Target, a sulfur carrier protein from Actinomycetes: MSGGDQAHGTGRARLRITLNGEPHDADPGTTVRGLVEHVTGHRVGDDGHRPDGGRLGVAVAVDETVVPRSRWSARTLVDGERVDVVTAVQGG

Starting binder, a nanobody (VHH): DVQLQASGGGSVQAGGSLRLSCVASQNISRFNLLGWYRQVPGSQRERVALILGGLTQYAGSVEGRFTISRDNAKNSIYLQMNNLKPEDSAVYYCRAVDDRGYWGQGTQVTVSS

Backbone model:
């Protein structure tokens, strides 16, 4: 019988992804929307837009496949994925 | 069925400039991701610059010195490289991705001190 005393050392399993070329750990179940919030520091609604109506110049690809804003909240990250979160460059 | 032809590499002294070009055999407006990568012998290819969703991103080591751009009318992608350093020496490859990914054949950049 595999009781709880045999489930030793189950520390939180984190996803290991590449974010903009650097190693990044994320909780299981993290979505692209959540990752965009992390990168930008802004709240992001389920539709991929800021709830306060502010601009959010962001594009996302996972393993070089574009993830459109409408899919950010449904796109769960997978261990080993390469994510590019590209933000608008502030012009001079 | 898409071919990318990279050119514009060469030898240059540190502090110099080069402009790389990459001509596609088909309309580049079809691609969602365009970029330049580089590789030194014995290392993995590393990202230098991307265009994604109309936005650009650069590796930290080249930011402020390199500029990626595109010209849809000429089916071309460019990398303007300014203030070149010896550590920029590498084979540079252009990349284009839609449903499939395509690589150019590479063009050598050599920067001498």
């Amino acid at each position: 019988m595999s009781g709880g005393d045999q489930a030793h050392g189950t520390g939180r399993a984190r996803l290991r992804i590449t974010l903009n070329g650097e190693p990044h750990d994320a909780d299981p179940g993290t979505t692209v929307r959540g990752l965009v919030e992390h990168v930008t520091g802004h709240r992001v609604g389920d539709d991929g837009h800021r709830p306060d109506g502010g601009r959010l110049g962001v594009a996302v690809a996972v393993d070089e496949t574009v993830v459109p804003r409408s899919r950010w909240s449904a796109r769960t990250l997978v261990d080993g994925e390469r994510v590019d979160v590209v933000t608008a460059v502030q012009g001079g | 069925d898409v071919q990318l032809q990279a050119s514009g590499g060469g030898s240059v002294q540190a502090g110099g400039s080069l402009r790389l070009s990459c001509v596609a055999s088909q309309n580049i407006s079809r691609f969602n991701l365009l970029g330049w990568y580089r590789q030194v012998p014995g290392s993995q290819r590393e990202r230098v610059a991307l265009i994604l969703g109309g936005l650009t991103q650069y590796a930290g080591s080249v930011e402020g010195r390199f500029t990626i751009s595109r010209d849809n009318a000429k089916n071309s992608i460019y990398l303007q490289m300014n203030n070149l350093k010896p550590e920029d020496s590498a084979v540079y490859y252009c990349r284009a991705v839609d449903d499939r990914g395509y690589w150019g054949q590479g063009t050598q950049v050599t920067v001498s001190s």

Residues are numbered sequentially along each chain, with no antibody numbering scheme. All structures and binding changes here come from computation on predicted interfaces, and none is measured.

The site centers on two target strands, V58 to A61 and D84 to T87, and the loops beside them. The binder's CDR2 covers the strands, with L50 against target D84, L52 on A59, V60, A61 and V86, and L55 on V58, V86, T87 and A88. Binder Q57 touches target V86 and hydrogen-bonds to the backbone of V85.

Target E64 is surrounded by binder L33, Y37, R95 and V97, while target V66 meets binder N32. The framework's R47 forms a salt bridge with target D84 and a hydrogen bond to the backbone of target N20.

## Candidate 1: N32F

Under N32F, predicted binding to the target is worse. The binder's CDR1 asparagine rests against target V66, but with phenylalanine the complex has no reliable pose. Although valine is a reasonable partner for a nonpolar group, the ring may be too bulky here. N32 stays.

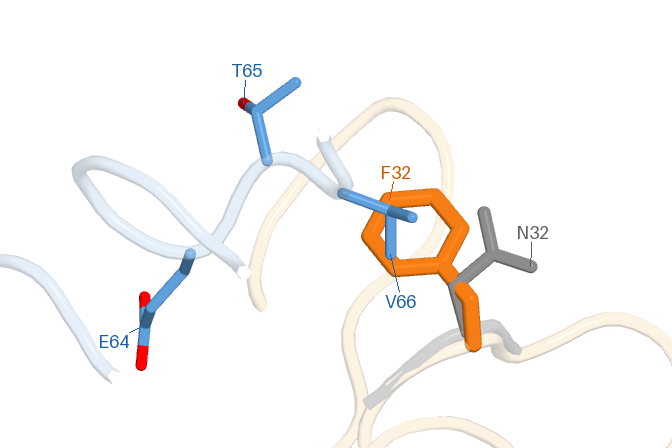
N32F overlaid on the earlier pose near target E64, T65 and V66, with the old side chain gray, the new one orange and target residues blue. Each close-up shows one of several predicted models, with close polar atoms joined by dashes; the text counts only contacts that most of the models share.

## Candidate 2: Q57W

If Q57W is introduced into the binder, binding is expected to weaken. Glutamine touches target V86 and hydrogen-bonds to the V85 backbone, whereas the tryptophan variant cannot be placed with confidence. A rigid indole probably cannot reproduce the flexible amide's bond, and Q57 is kept.

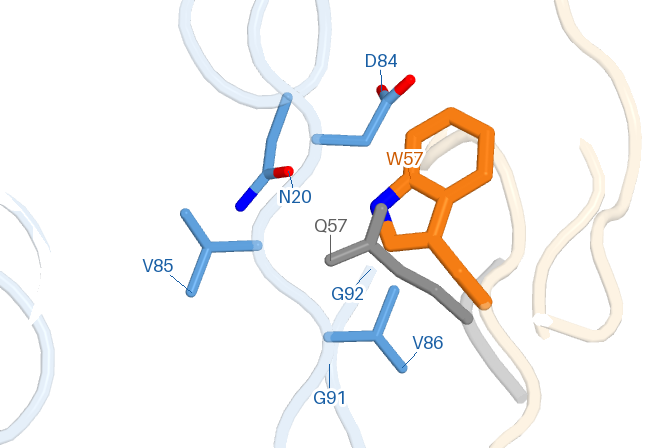
Binder Q57W with target N20, D84, V85 and V86.

## Candidate 3: L52M

L52M is a large loss for predicted binding. This CDR2 leucine sits on target A59, V60, A61 and V86, and methionine leaves the binding geometry uncertain. Both side chains are hydrophobic, which suggests that leucine's compact, branched shape matters. L52 remains.

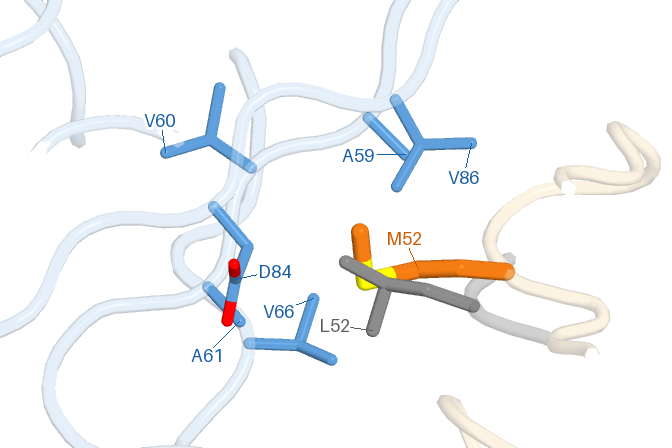
Binder L52M with target A59, V60, A61 and V86.

## Candidate 4: L52F

When you put L52F into the binder, modelled affinity falls sharply. No dependable arrangement replaces leucine's fit on target A59, V60, A61 and V86. A flat ring may hold the loop too far from these short side chains, and the substitution is dropped.

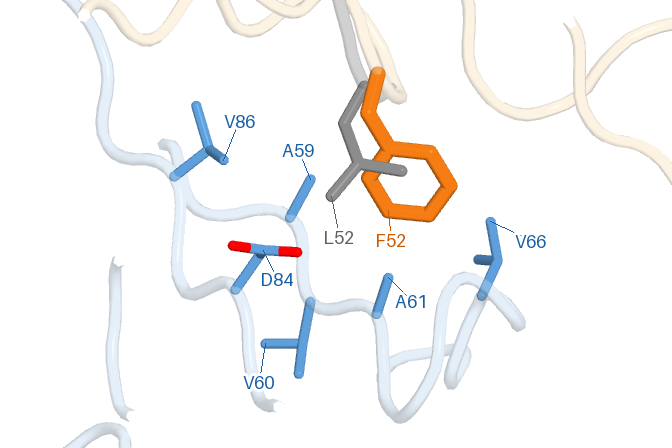
Binder L52F superposed on the earlier pose, by target A59, V60, A61 and V86.

## Candidate 5: T56F

Under T56F, computed binding is much worse. The CDR2 threonine only grazes target V86, T87 and V89, yet phenylalanine leaves the complex unresolved. Light contact need not mean spare room: the ring could crowd the target or disturb binder L55 and Q57. T56 stays.

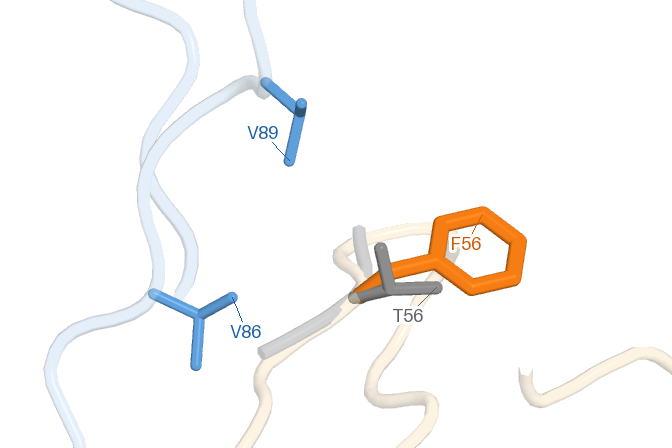
Binder T56F laid onto the earlier pose, near target V86 and V89.

## Candidate 6: T56S

If T56S is introduced, binding is predicted to stay about the same. Serine still brushes target V86 and T87, losing only the faint contact with V89. Threonine's methyl group seems to contribute little. With nothing gained, the starting sequence remains the best design so far.

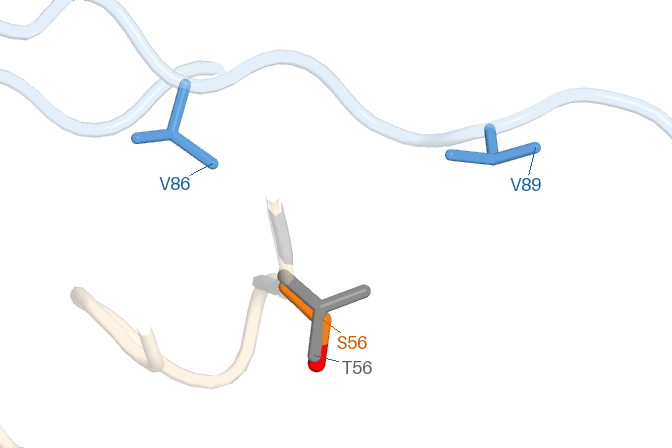
Binder T56S with target V86 and V89.

## Candidate 7: R95K

R95K is a predicted loss for binding. The CDR3 arginine forms a salt bridge with target E64, while lysine gives no trustworthy pose despite keeping the charge. Arginine's longer reach and its ability to donate several hydrogen bonds may be what this glutamate needs. R95 is retained.

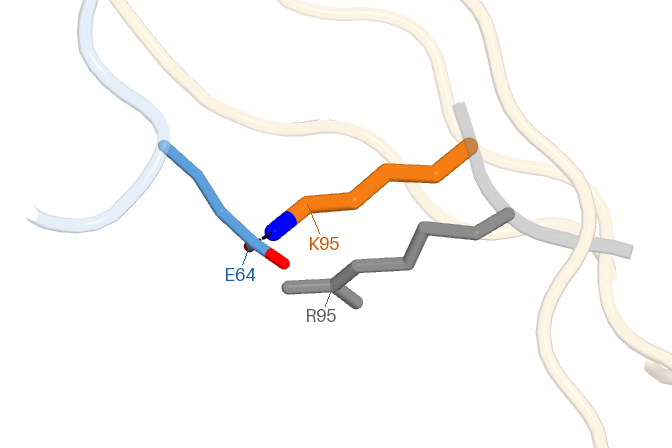
Binder R95K with target E64.

## Candidate 8: N32I

When you put N32I into the binder, predicted affinity falls steeply. Asparagine's contact with target V66 gives way to an uncertain complex. Isoleucine is smaller than phenylalanine yet costs more, so bulk alone is not the explanation. Its branching near the backbone may suit CDR1 poorly, and it is discarded.

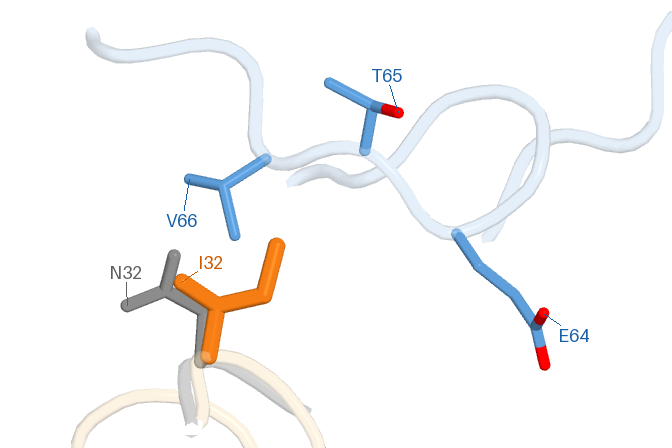
Binder N32I overlaid on the earlier pose, near target E64, T65 and V66.

## Candidate 9: L55R

Under L55R, modelled binding is far worse. Leucine covers target V58, V86, T87 and A88, and the arginine variant finds no convincing placement. A long, charged side chain is probably a poor match for this mostly nonpolar patch. L55 stays.

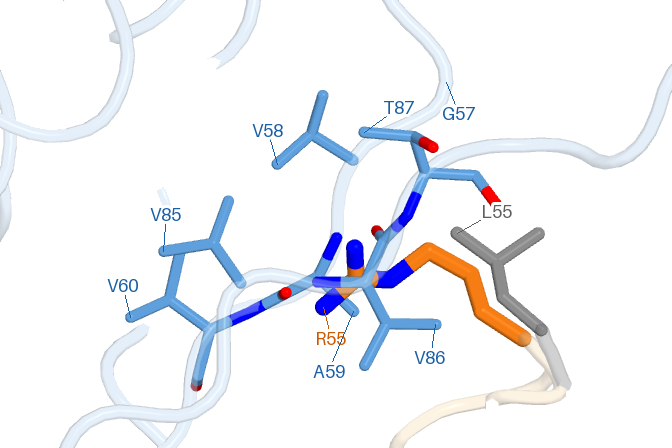
Binder L55R set onto the earlier pose, among target V58, A59, V86 and T87.

## Candidate 10: G53F

If G53F is introduced, binding is expected to weaken greatly. The CDR2 glycine makes only glancing contact with target A59, and with phenylalanine the pose becomes unreliable. Whatever space lies beside the glycine apparently does not suit a broad, rigid ring. The substitution is not kept.

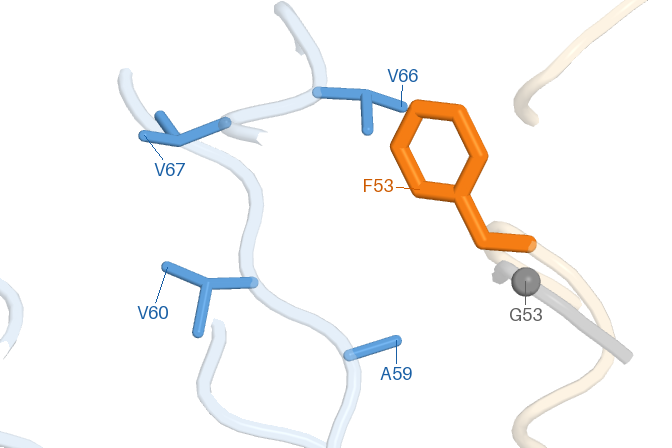
Binder G53F superposed on the earlier pose, near target A59, V60, V66 and V67.

## Candidate 11: G53L

G53L is a large gain for predicted binding. Where glycine scarcely reaches target A59, leucine lies against both A59 and V66. Binder Q57 also gains a hydrogen bond to target N20. Leucine plausibly fills a nonpolar gap that the aromatic ring cannot fit, extending the patch beside binder L52. This becomes the best design so far.

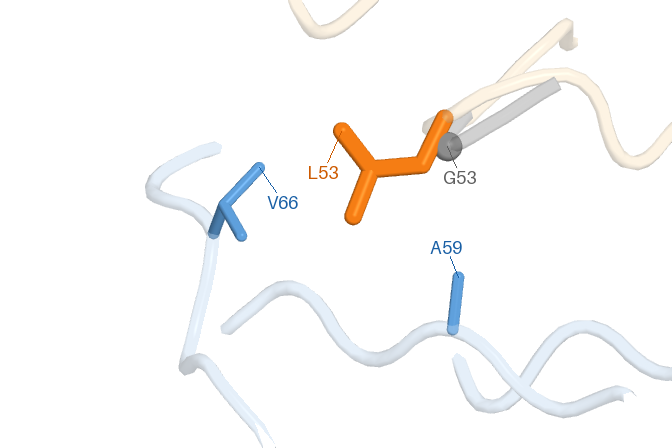
Binder G53L with target A59 and V66.

## Candidate 12: L52Y

When you put L52Y into the binder, now carrying L53, computed affinity drops sharply. Leucine's contacts with target A59, V60, A61 and V86 give way to an ill-defined complex. Tyrosine likely shares phenylalanine's shape problem and adds a hydroxyl that is costly to bury. L52 is kept.

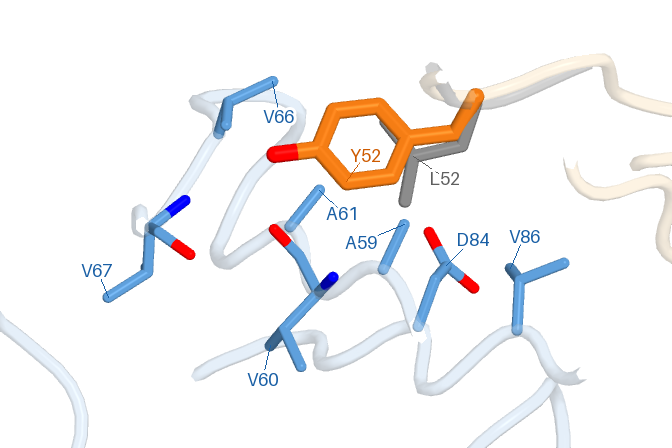
Binder L52Y laid onto the earlier pose, by target A59, V60, A61 and V86.

## Candidate 13: N32P

Under N32P, predicted binding is better. Proline rests on target V66 just as asparagine does, so no new partner explains the gain. Its compact ring may steady the CDR1 backbone in a way that phenylalanine and isoleucine cannot. P32 joins L53 in the best design so far.

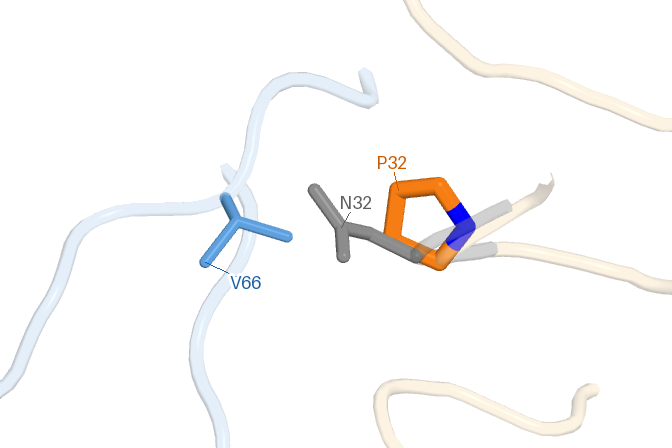
Binder N32P with target V66.

## Candidate 14: L52I

If L52I is introduced, binding is predicted to weaken. Isoleucine keeps target A59 and V86 but loses V60 and A61, and binder Q57 no longer presses against target N20. Moving the branch closer to the backbone appears to leave part of the patch uncovered. Leucine stays.

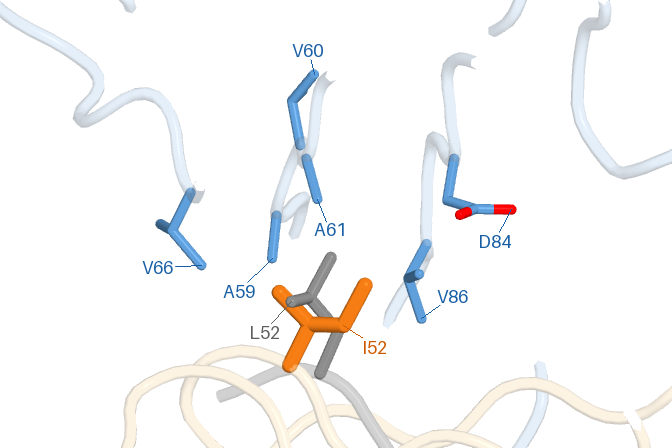
Binder L52I with target A59, V60, A61 and V86.

## Candidate 15: L33Q

L33Q is a gain for modelled binding. Both CDR1 side chains lie against target E64, and an amide may be a better neighbor for that charge, although no new hydrogen bond appears. Meanwhile, binder R47 loses its hydrogen bond and packing with target N20, and binder Q57 loses its bond to the target V85 backbone. The contacts alone do not explain the improvement. Q33 is carried forward with P32 and L53.

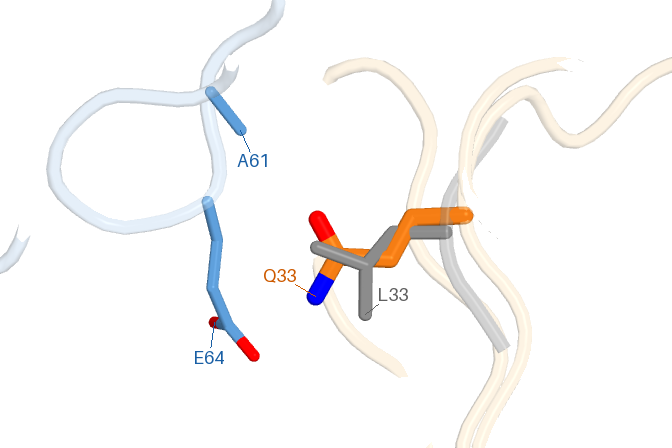
Binder L33Q with target A61 and E64.

## Candidate 16: L52K

When you put L52K into the binder, predicted affinity falls a long way. Leucine is still seated on target A59, V60, A61 and V86, whereas lysine yields no credible pose. It loses the branched shape and probably brings a charge into nonpolar surroundings. The substitution is rejected.

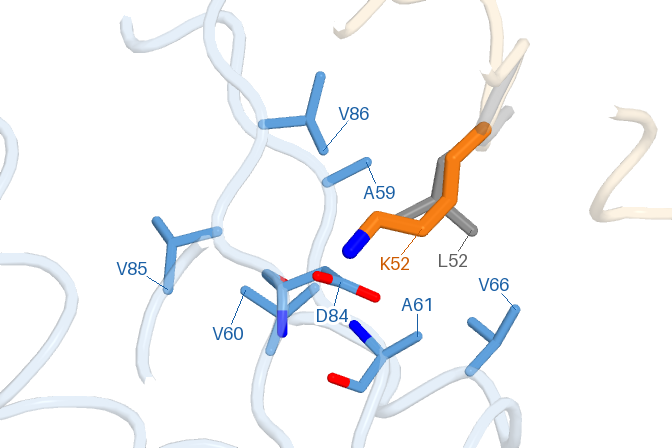
Binder L52K overlaid on the earlier pose, by target A59, V60, A61 and V86.

## Candidate 17: L55W

Under L55W, computed binding is much worse. Leucine by now contacts target V58, A59, V86, T87 and A88. Tryptophan keeps A59, V86 and A88 and reaches target G57, but loses V58 and T87. The larger ring seems to fit the strands less closely, so L55 remains.

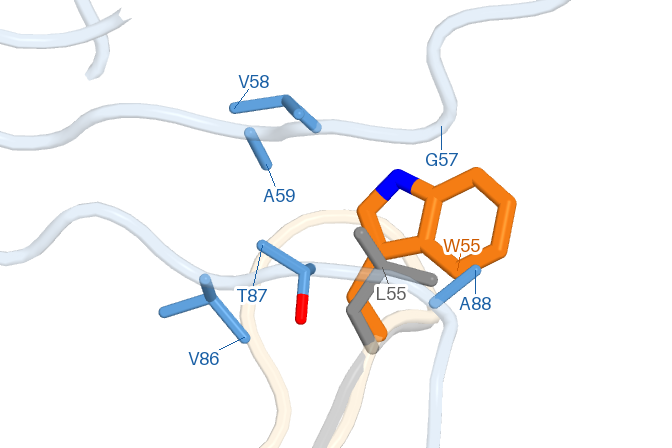
Binder L55W with target G57, V58, A59, V86, T87 and A88.

## Candidate 18: L52I

If L52I is introduced into the design that now includes Q33, binding is expected to weaken greatly. Isoleucine again holds target A59 and V86 while giving up V60 and A61. The penalty is larger than in candidate 14, for reasons the contacts do not reveal. L52 is retained.

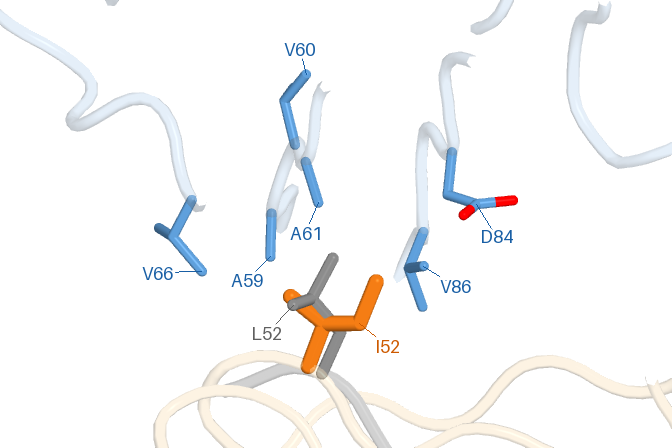
Binder L52I in the Q33 background, with target A59, V60, A61 and V86.

## What this target wants

The best design overall carries N32P, L33Q and G53L. It is predicted to bind far better than the start, with a confidently modelled interface.

Final binder: DVQLQASGGGSVQAGGSLRLSCVASQNISRFPQLGWYRQVPGSQRERVALILLGLTQYAGSVEGRFTISRDNAKNSIYLQMNNLKPEDSAVYYCRAVDDRGYWGQGTQVTVSS

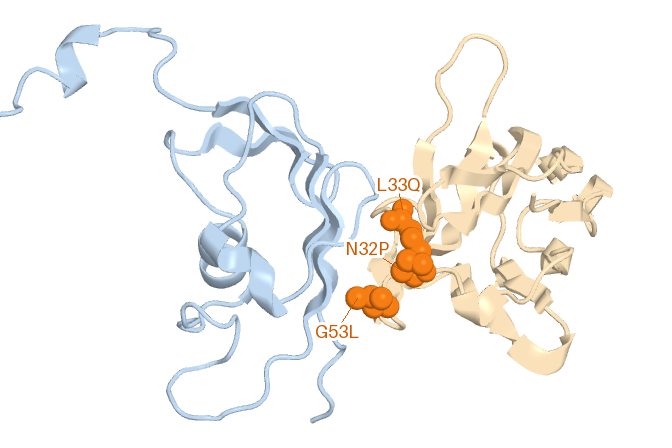
The final complex, with the target pale blue, the binder pale orange and the side chains that differ from the start as orange spheres.

The predictions favor leucines at binder positions 52, 53 and 55, covering the target's nonpolar surface around V58 to A61, V66 and V86 to A88. L53 gives the largest step, apparently by filling the space between target A59 and V66. Shape seems to matter as much as hydrophobicity, since even methionine and isoleucine lower predicted binding at 52.

Around that core, the predictions favor proline at binder 32 against target V66, and glutamine at 33 and arginine at 95 beside target E64. Binder Q57 supplies an amide that ends up hydrogen-bonded to target N20, while position 56 accepts either threonine or serine. Binder R47 and L50 at target D84, and V97 at target E64, persist in the final interface but are untested by substitution.

The predictions argue against the aromatic residues tried at binder 32, 52, 53, 55, 56 and 57, and against positive charge at 52 or 55. They also disfavor isoleucine at 32 and lysine in place of R95.